User: Here is a nanobody designed against an ACT domain-containing protein from Rhizobium ruizarguesonis.

Target: MVGVILKRQHGEYAIAQLPVLSPIPSWCDGDGFVSVSRGADELSVICLKNRVPARVTSEGDWACFKLEGPISPNESGSIHSIVGQVAENGIEVFVVSTFGGEYIFVRNRDAAASIDCLMAAGHHVT

Starting nanobody: EVQLVESGGGLVQPGGSLRLSCAASGVTLPVILAGWFRQAPGKGREFVATHLRDGGVDRTNYADSVKGRFTISRDNAGNSVYLQMNSLRAEDTAVYYCLFVLDGPRESDPLQRYWGQGTQVTVSS

Modelled complex:
Amino acid sequence: MVGVILKRQHGEYAIAQLPVLSPIPSWCDGDGFVSVSRGADELSVICLKNRVPARVTSEGDWACFKLEGPISPNESGSIHSIVGQVAENGIEVFVVSTFGGEYIFVRNRDAAASIDCLMAAGHHVT
Amino acid sequence: EVQLVESGGGLVQPGGSLRLSCAASGVTLPVILAGWFRQAPGKGREFVATHLRDGGVDRTNYADSVKGRFTISRDNAGNSVYLQMNSLRAEDTAVYYCLFVLDGPRESDPLQRYWGQGTQVTVSS
């Protein structure tokens, strides 16, 4: 069974927390993936770690994989299956979905193990 | 413009061998994955074998139905991919398609997929 292609994004990512009424910070914008979410209690920002100011509360060292879709035109990749395969191996994982696709995050220290388990499951990681 | 041309198909008896080739032209970006898929009449396109090149690490992957019988390889430049098919069986009869997956011009650009037009393999007594 052919799985999906995942493309590892360069760099290390952080998820930062700002007060809910904060303006969207200009420092988050730049190369790579950027996600800004305003909930009821916080403004949450995901971007490359090196752009997050030292004074901002953040949790870093995340590796990012972009889901590039299934290899076979007759199959669809399932984000739930991919996340499950990583999580079943004891690896902390989260996902950000966008209109155009999905981005999967694991701790940088777990990136090699995540690649191994995904490839063993029939996915391709580049 | 990238174009893929498969060759090497044909009619062969059970137990025979064929070697498929797929040559890519117009490739100006790195080929990160090359592979073979097949489609029997009335069925969807099925995975056969892939060769992934990731930062100097090469990995091959095979469908369970072809392991030990088929071998995928690529030339040094990675612009051609081959499938050595041994011990062929009637169930291997299909149109075989090659796939090249290229990196985008920039890191943020999506991967680019190119399919060949297919070559017929028929395994029959």
């Amino acid at each position: 069974m052919v799985g999906v292609i995942l493309k590892r994004q360069h760099g290390e990512y952080a998820i930062a927390q700002l007060p809910v009424l904060s303006p969207i910070p200009s420092w988050c914008d730049g190369d790579g993936f950027v996600s800004v979410s305003r909930g009821a209690d916080e403004l949450s920002v995901i971007c490359l770690k090196n752009r997050v100011p030292a004074r901002v509360t953040s949790e870093g060292d995340w590796a990012c994989f972009k889901l590039e879709g299934p290899i076979s035109p007759n199959e669809s990749g399932s984000i739930h299956s991919i996340v499950g395969q990583v999580a079943e191996n004891g690896i902390e994982v989260f996902v950000v979905s966008t209109f155009g696709g999905e981005y999967i995050f694991v701790r940088n220290r777990d990136a090699a193990a995540s690649i191994d388990c995904l490839m063993a499951a029939g996915h391709h990681v580049t | 413009e990238v174009q893929l041309v498969e060759s090497g198909g044909g009619l062969v008896q059970p137990g025979g061998s064929l070697r498929l080739s797929c040559a890519a032209s117009g490739v100006t970006l790195p080929v990160i994955l090359a592979g073979w898929f097949r489609q029997a009449p009335g069925k969807g396109r099925e995975f056969v074998a892939t060769h992934l090149r990731d930062g100097g690490v090469d990995r091959t992957n095979y469908a369970d139905s072809v392991k030990g019988r088929f071998t995928i390889s690529r030339d040094n430049a990675g612009n051609s991919v081959y499938l050595q098919m041994n011990s062929l069986r009637a169930e291997d009869t299909a149109v075989y398609y090659c796939l090249f997956v290229l990196d985008g011009p920039r890191e943020s650009d999506p991967l680019q997929r190119y399919w060949g037009q297919g070559t017929q393999v028929t395994v029959s007594s």

How does it sit?

Expert: Every structure and binding effect here is inferred by computation, not observed. Numbering is sequential along each chain, with no antibody scheme.

The nanobody's CDR1 and CDR2 cover the target's His124 and Thr126, while its Arg59 forms a salt bridge with target Asp116 on a helix. CDR3 lies along the target's strand residues Ile5, Lys7 and Glu68 and reaches loop residue His10. Framework side chains meet the target's Val2 and its loop from Ile71 to Pro73. Each candidate carries nanobody mutations and is compared with the incumbent, the best design so far.

User: What happens with p.Ile32Arg in CDR1 and p.Arg59Lys in CDR2?

Expert: The predicted effect is negative. Ile32 rests against target Thr126, and Arg59 touches target Met119 besides pairing with Asp116. Arginine brings charge to a packing position, while lysine keeps the charge but shortens the reach. The candidate has no reliable pose, so its new contacts are unknown.

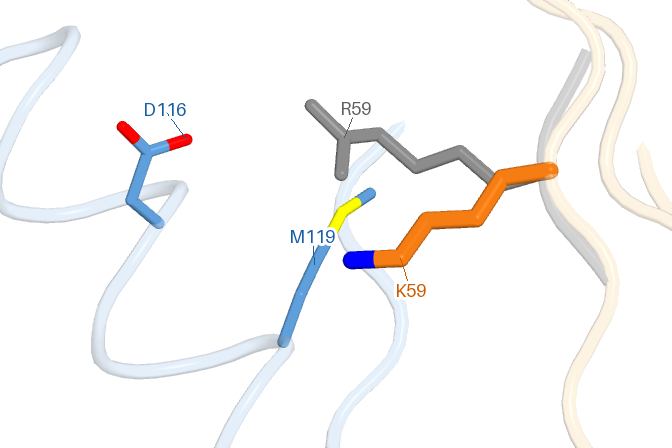
p.Arg59Lys is overlaid on the earlier pose near Asp116 and Met119, with the old side chain gray, the new orange and target residues blue. In every panel, a dashed line is a polar contact in that particular model; the discussion ignores those that don't recur across predictions.

User: And p.Asp54Tyr in CDR2 with p.Arg113Tyr in CDR3?

Expert: The pair scores below the incumbent, with an uncertain placement. Asp54 touches target Thr126, and Arg113 hydrogen-bonds to the target backbone at Glu68 and Pro70. Tyrosine probably cannot reproduce arginine's spread of hydrogen-bond donors, though either mutation could be responsible.

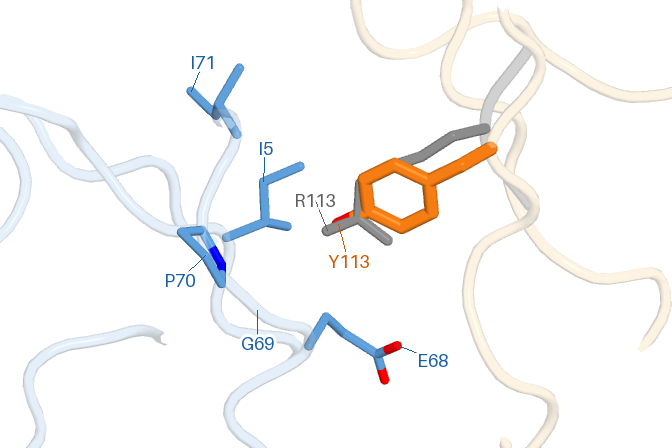
p.Arg113Tyr is shown beside target Glu68, Gly69 and Pro70.

User: What about p.Asp103Glu in CDR3?

Expert: Computed binding goes down. Asp103 forms a salt bridge with target Lys7. Glutamate keeps the charge but adds a methylene, so the bridge may depend on length, although no dependable pose confirms this.

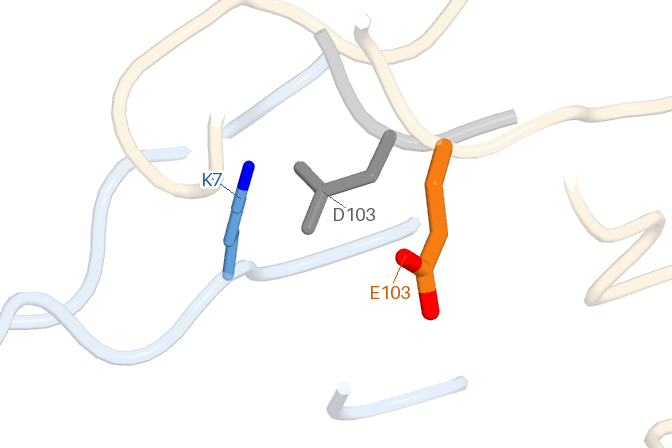
p.Asp103Glu is shown with target Lys7.

User: How do p.Ile32Tyr and CDR3's p.Leu111Arg fare?

Expert: They are disfavored by the calculation. Leu111 nestles against target Ile5, Lys7 and Glu68, and its backbone hydrogen-bonds to Glu68. Arginine could place positive charge near Lys7, and tyrosine could crowd Thr126, but the pose is unresolved.

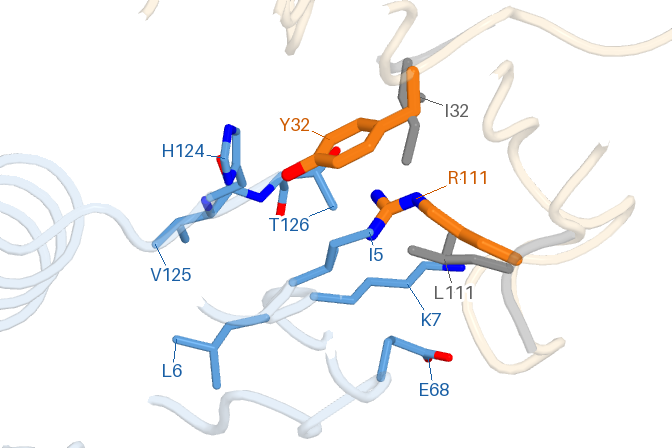
p.Leu111Arg and p.Ile32Tyr are overlaid on the earlier pose near target Ile5, Lys7, Glu68 and Thr126.

User: What about p.Glu107Pro and p.Leu111Pro, both in CDR3?

Expert: The modelled interaction gets weaker, and no clear pose emerges. The original residues make backbone hydrogen bonds, Glu107 to target Lys7 and Leu111 to target Glu68. Proline lacks an amide hydrogen and restricts the backbone, which could disturb either bond.

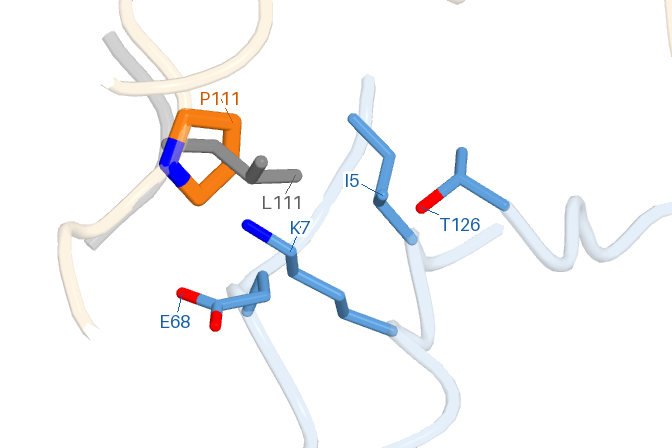
p.Leu111Pro is shown near target Ile5, Lys7 and Glu68.

User: And CDR3's p.Ser108Ala with p.Arg113Pro?

Expert: This candidate scores below the incumbent and is not placed with confidence. Ser108 only grazes target Lys66, whereas Arg113 bonds to the target backbone. Proline cannot donate those bonds, making it the likelier cause, though the pairing leaves that open.

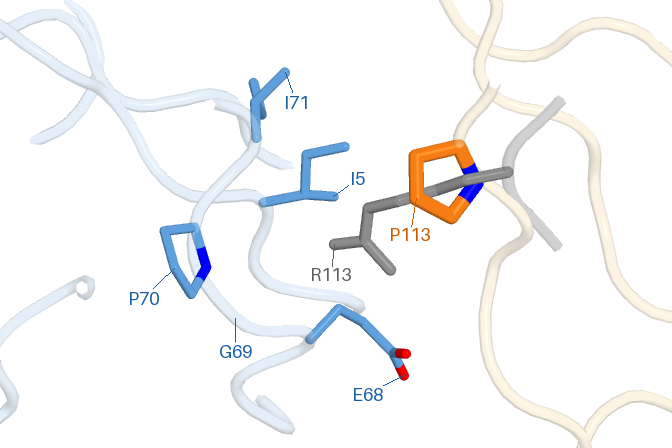
p.Arg113Pro is shown near target Glu68, Gly69 and Pro70.

User: What do p.Glu107Val and p.Pro110Leu do in that loop?

Expert: Their predicted effect is negative. Glu107 lies against target His10 and hydrogen-bonds to its backbone, while Pro110 just brushes target Glu68. Valine removes a polar group and leucine may loosen the loop, but the model offers no trustworthy arrangement to check.

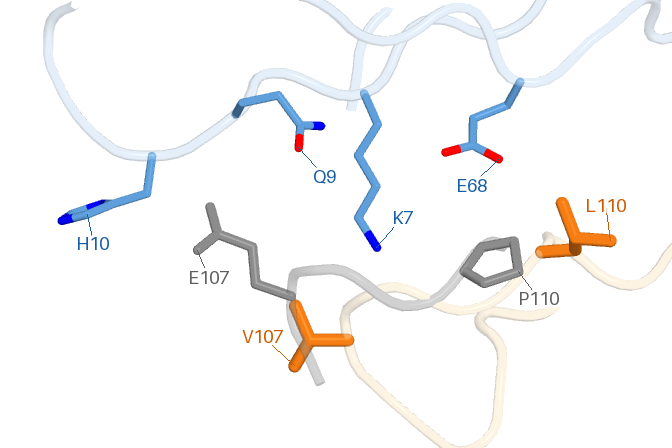
p.Glu107Val and p.Pro110Leu are shown with target Lys7, His10 and Glu68.

User: What about p.Glu107Tyr alone?

Expert: Computed binding goes down, with the pose in doubt. This isolates position 107 and suggests that a bulky, neutral ring is a poor substitute for the flexible carboxylate beside target His10.

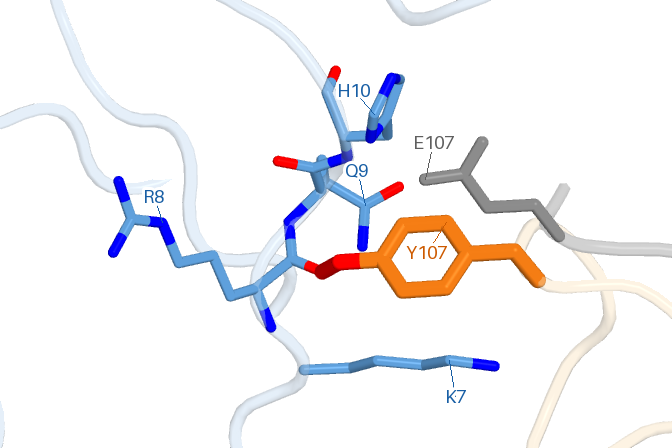
p.Glu107Tyr is shown beside target Lys7, Gln9 and His10.

User: And p.Arg106Gln with p.Leu111Trp, both in CDR3?

Expert: The calculation disfavors them. Arg106 has no lasting target contact, though it could influence loop shape. Tryptophan may be too large for leucine's place among target Ile5, Lys7 and Glu68, but the placement is too uncertain to tell.

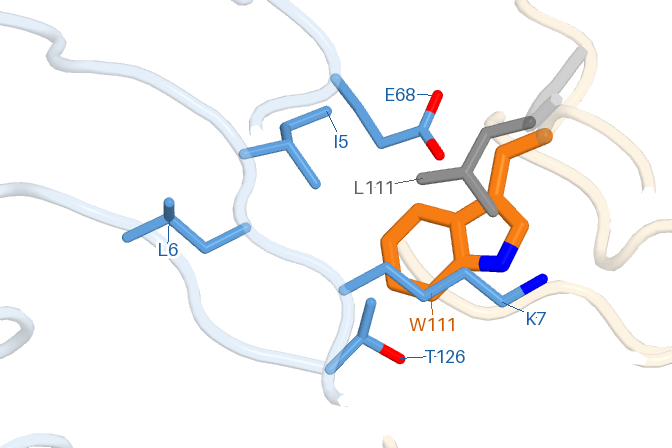
p.Leu111Trp is overlaid on the earlier pose near target Ile5, Lys7 and Glu68.

User: How about p.Ser108Ala with p.Arg113Leu?

Expert: The modelled interaction gets weaker, without a settled pose. Leucine's side chain cannot hydrogen-bond to the target backbone as Arg113 does. Losing Ser108's light touch on target Lys66 may also contribute.

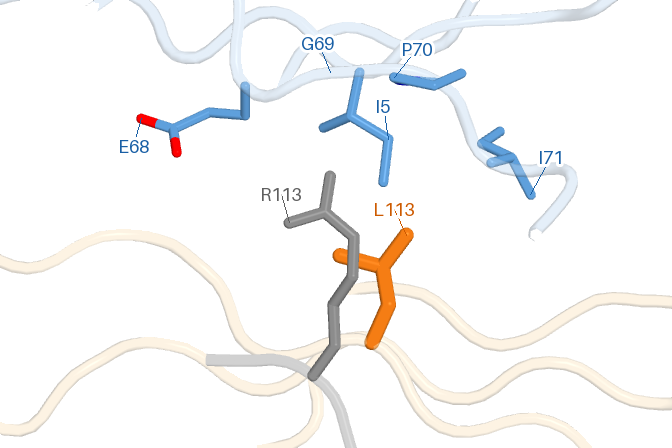
p.Arg113Leu is shown near target Glu68, Gly69 and Pro70.

User: And p.Arg113Ile by itself?

Expert: It scores below the incumbent, so changing this position alone is enough to do so. The new contacts are undetermined, but the backbone carbonyls of target Glu68 and Pro70 plausibly need donors that a hydrocarbon cannot supply.

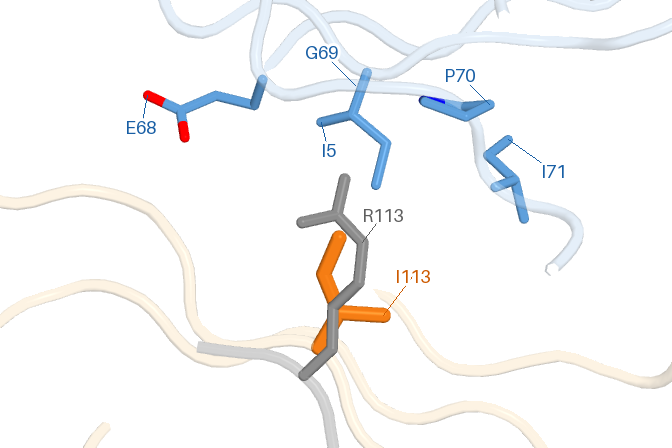
p.Arg113Ile is shown near target Glu68, Gly69 and Pro70.

User: What happens with p.Arg59Asp and p.Glu107Gln?

Expert: The predicted effect is negative. Aspartate replaces target Asp116's salt-bridge partner with a like charge, and glutamine neutralizes the side chain beside target His10. Either could matter, and no reliable pose separates them.

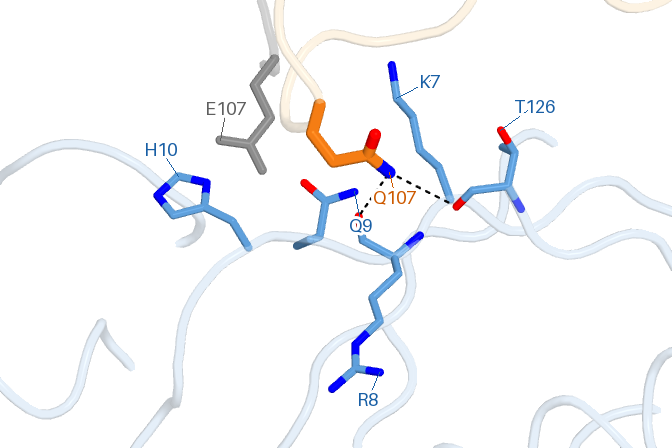
p.Glu107Gln is shown beside target Lys7, Gln9 and His10.

User: What about p.Leu52Gln and p.Arg59Asn, both in CDR2?

Expert: Computed binding is about level, so the incumbent stays. Gln52 keeps leucine's contact with target His124, loses Met119 and adds a hydrogen bond to the Val125 backbone. Asn59 gives up the Asp116 bridge and only skims Met119. Elsewhere, nanobody Leu33 gains contact with target Ile5, and Glu107 with Gln9. Gains may offset losses, and the bridge appears dispensable in this setting.

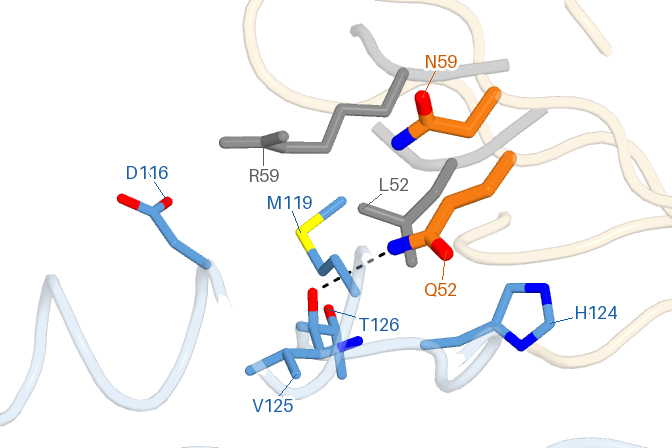
p.Leu52Gln and p.Arg59Asn are shown with target Asp116, Met119, His124 and Val125.

User: And p.Leu33Ile in CDR1?

Expert: It is favored by the calculation and becomes the incumbent. Leu33 contacts target His124, whereas Ile33 also reaches Ile5 and Ile71. Branching closer to the backbone seems to suit this hydrophobic patch. Nanobody Leu99 now meets target Ile71, Arg113 bonds to that residue's backbone, and Phe47 touches target Met1, although Arg59 loses its salt bridge.

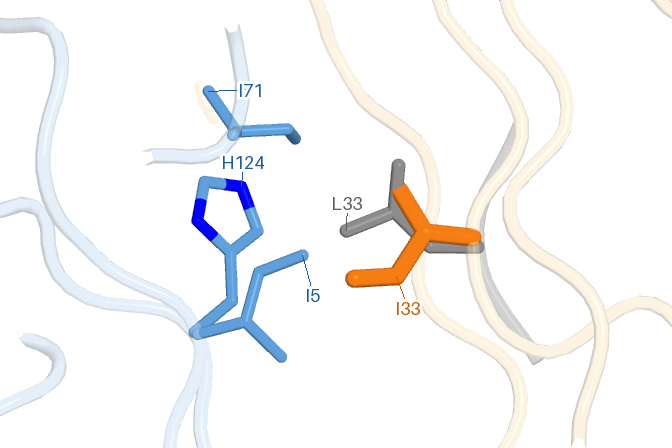
p.Leu33Ile is shown with target Ile5, Ile71 and His124.

User: On that background, what do p.Leu111Ile and p.Arg113Leu do?

Expert: Computed binding goes down, and the pose becomes uncertain. Leu111 here lies against target Ile5 and Glu68, a fit that different branching might upset. Leucine at 113 removes the donors serving the target backbone at Glu68, Pro70 and Ile71, which could suffice as an explanation.

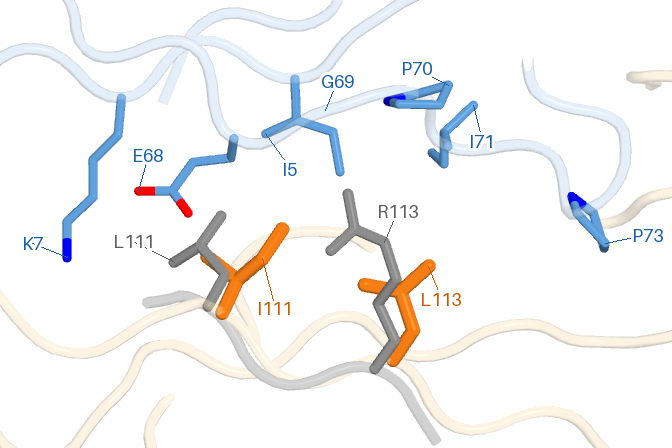
p.Leu111Ile and p.Arg113Leu are shown near target Ile5, Glu68, Pro70 and Ile71.

User: And p.Leu52Phe with p.Arg113Tyr?

Expert: The modelled interaction gets much weaker, with no credible pose. Phenylalanine may crowd Leu52's spot against target Met119 and His124, while tyrosine probably forfeits Arg113's backbone bonding. The size of the drop cannot be assigned to either.

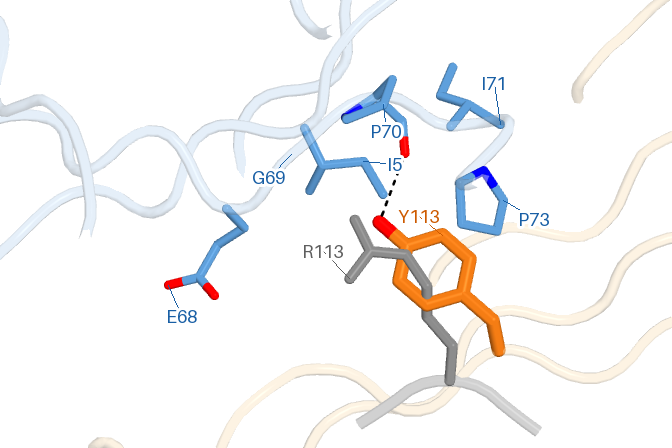
p.Arg113Tyr is shown near target Glu68, Pro70 and Ile71.

User: What about p.Ser108Asp?

Expert: The predicted effect is strongly positive, making this the new incumbent. Where serine only grazes target Lys66, aspartate settles against Gln9 and His10 and hydrogen-bonds to the His10 backbone. A carboxylate accepts such bonds well and may anchor CDR3 here.

Nanobody Asp109 also gains a backbone bond to target Lys7, and Asp54 a hydrogen bond to Thr126. These gains apparently outweigh the loss of Phe47's contact with target Met1, Leu111's with Ile5 and Arg113's bond to Ile71.

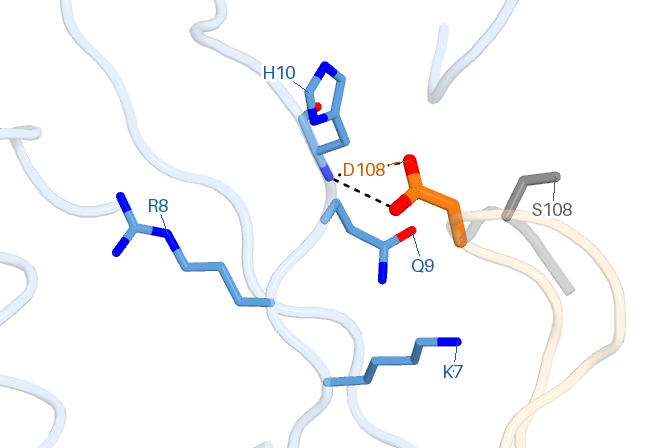
p.Ser108Asp is shown near target Gln9 and His10, with the old binder overlaid on the new pose.

User: And p.Ile32Val with p.Asp54Val?

Expert: The pair scores above the incumbent and replaces it. Both valines keep their predecessors' contact with target Thr126, and nanobody Ile33 now touches it too, while Asp54's hydrogen bond disappears. Compact nonpolar side chains may fit around the threonine better, though neither mutation can be credited alone.

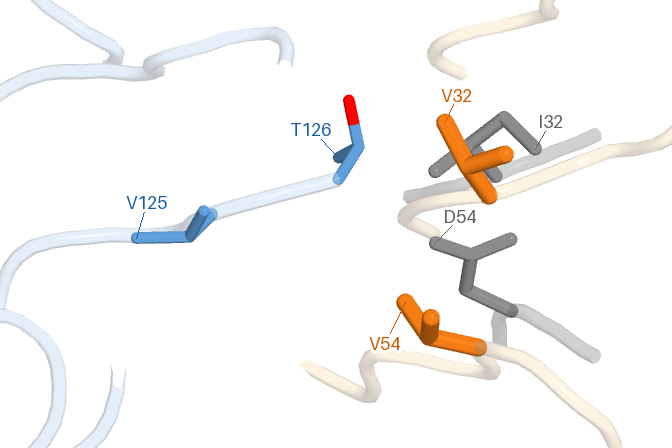
p.Asp54Val and p.Ile32Val are shown with target Val125 and Thr126.

User: Which design is best overall?

Expert: The one carrying p.Ile32Val, p.Leu33Ile, p.Asp54Val and p.Ser108Asp. Its predicted binding is far stronger than the starting design's, and its interface is modelled with confidence.

Final nanobody: EVQLVESGGGLVQPGGSLRLSCAASGVTLPVVIAGWFRQAPGKGREFVATHLRVGGVDRTNYADSVKGRFTISRDNAGNSVYLQMNSLRAEDTAVYYCLFVLDGPREDDPLQRYWGQGTQVTVSS

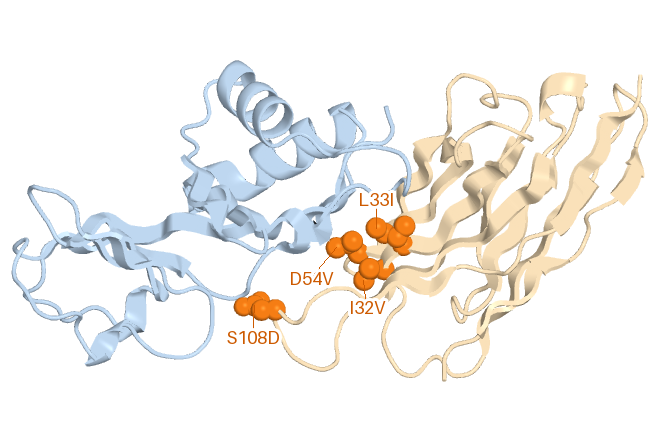
The final complex shows the target in pale blue, the binder in pale orange and the changed side chains as orange spheres.

User: What does this target want from a binder?

Expert: The predictions favor short polar anchors in CDR3 and compact hydrophobic side chains in CDR1 and CDR2. In CDR3, Asp108 and Glu107 engage target His10, Asp103 pairs with Lys7, and Arg113 donates hydrogen bonds to the backbone from Glu68 to Pro70. Leu111 fits against target Lys7 and Glu68, though its replacements all come with other mutations.

In the other loops, Ile33 spans target Ile5, His124 and Thr126, with Val32 and Val54 also against Thr126. Thr50 bonds to target His124, and Leu52 covers Met119. Arg59 pairs with target Asp116 again in the final model, but that bridge appears optional. Framework residues Phe37, Arg45, Phe47 and Trp115, never varied, meet the target's Val2 and its loop from Ile71 to Asn74.

The calculations argue against lengthening Asp103 or replacing Glu107 or Arg113. More tentatively, since the evidence comes from paired mutations, they discourage bulky side chains at 32, 52, 54 and 111, and proline where CDR3's backbone bonds to the target.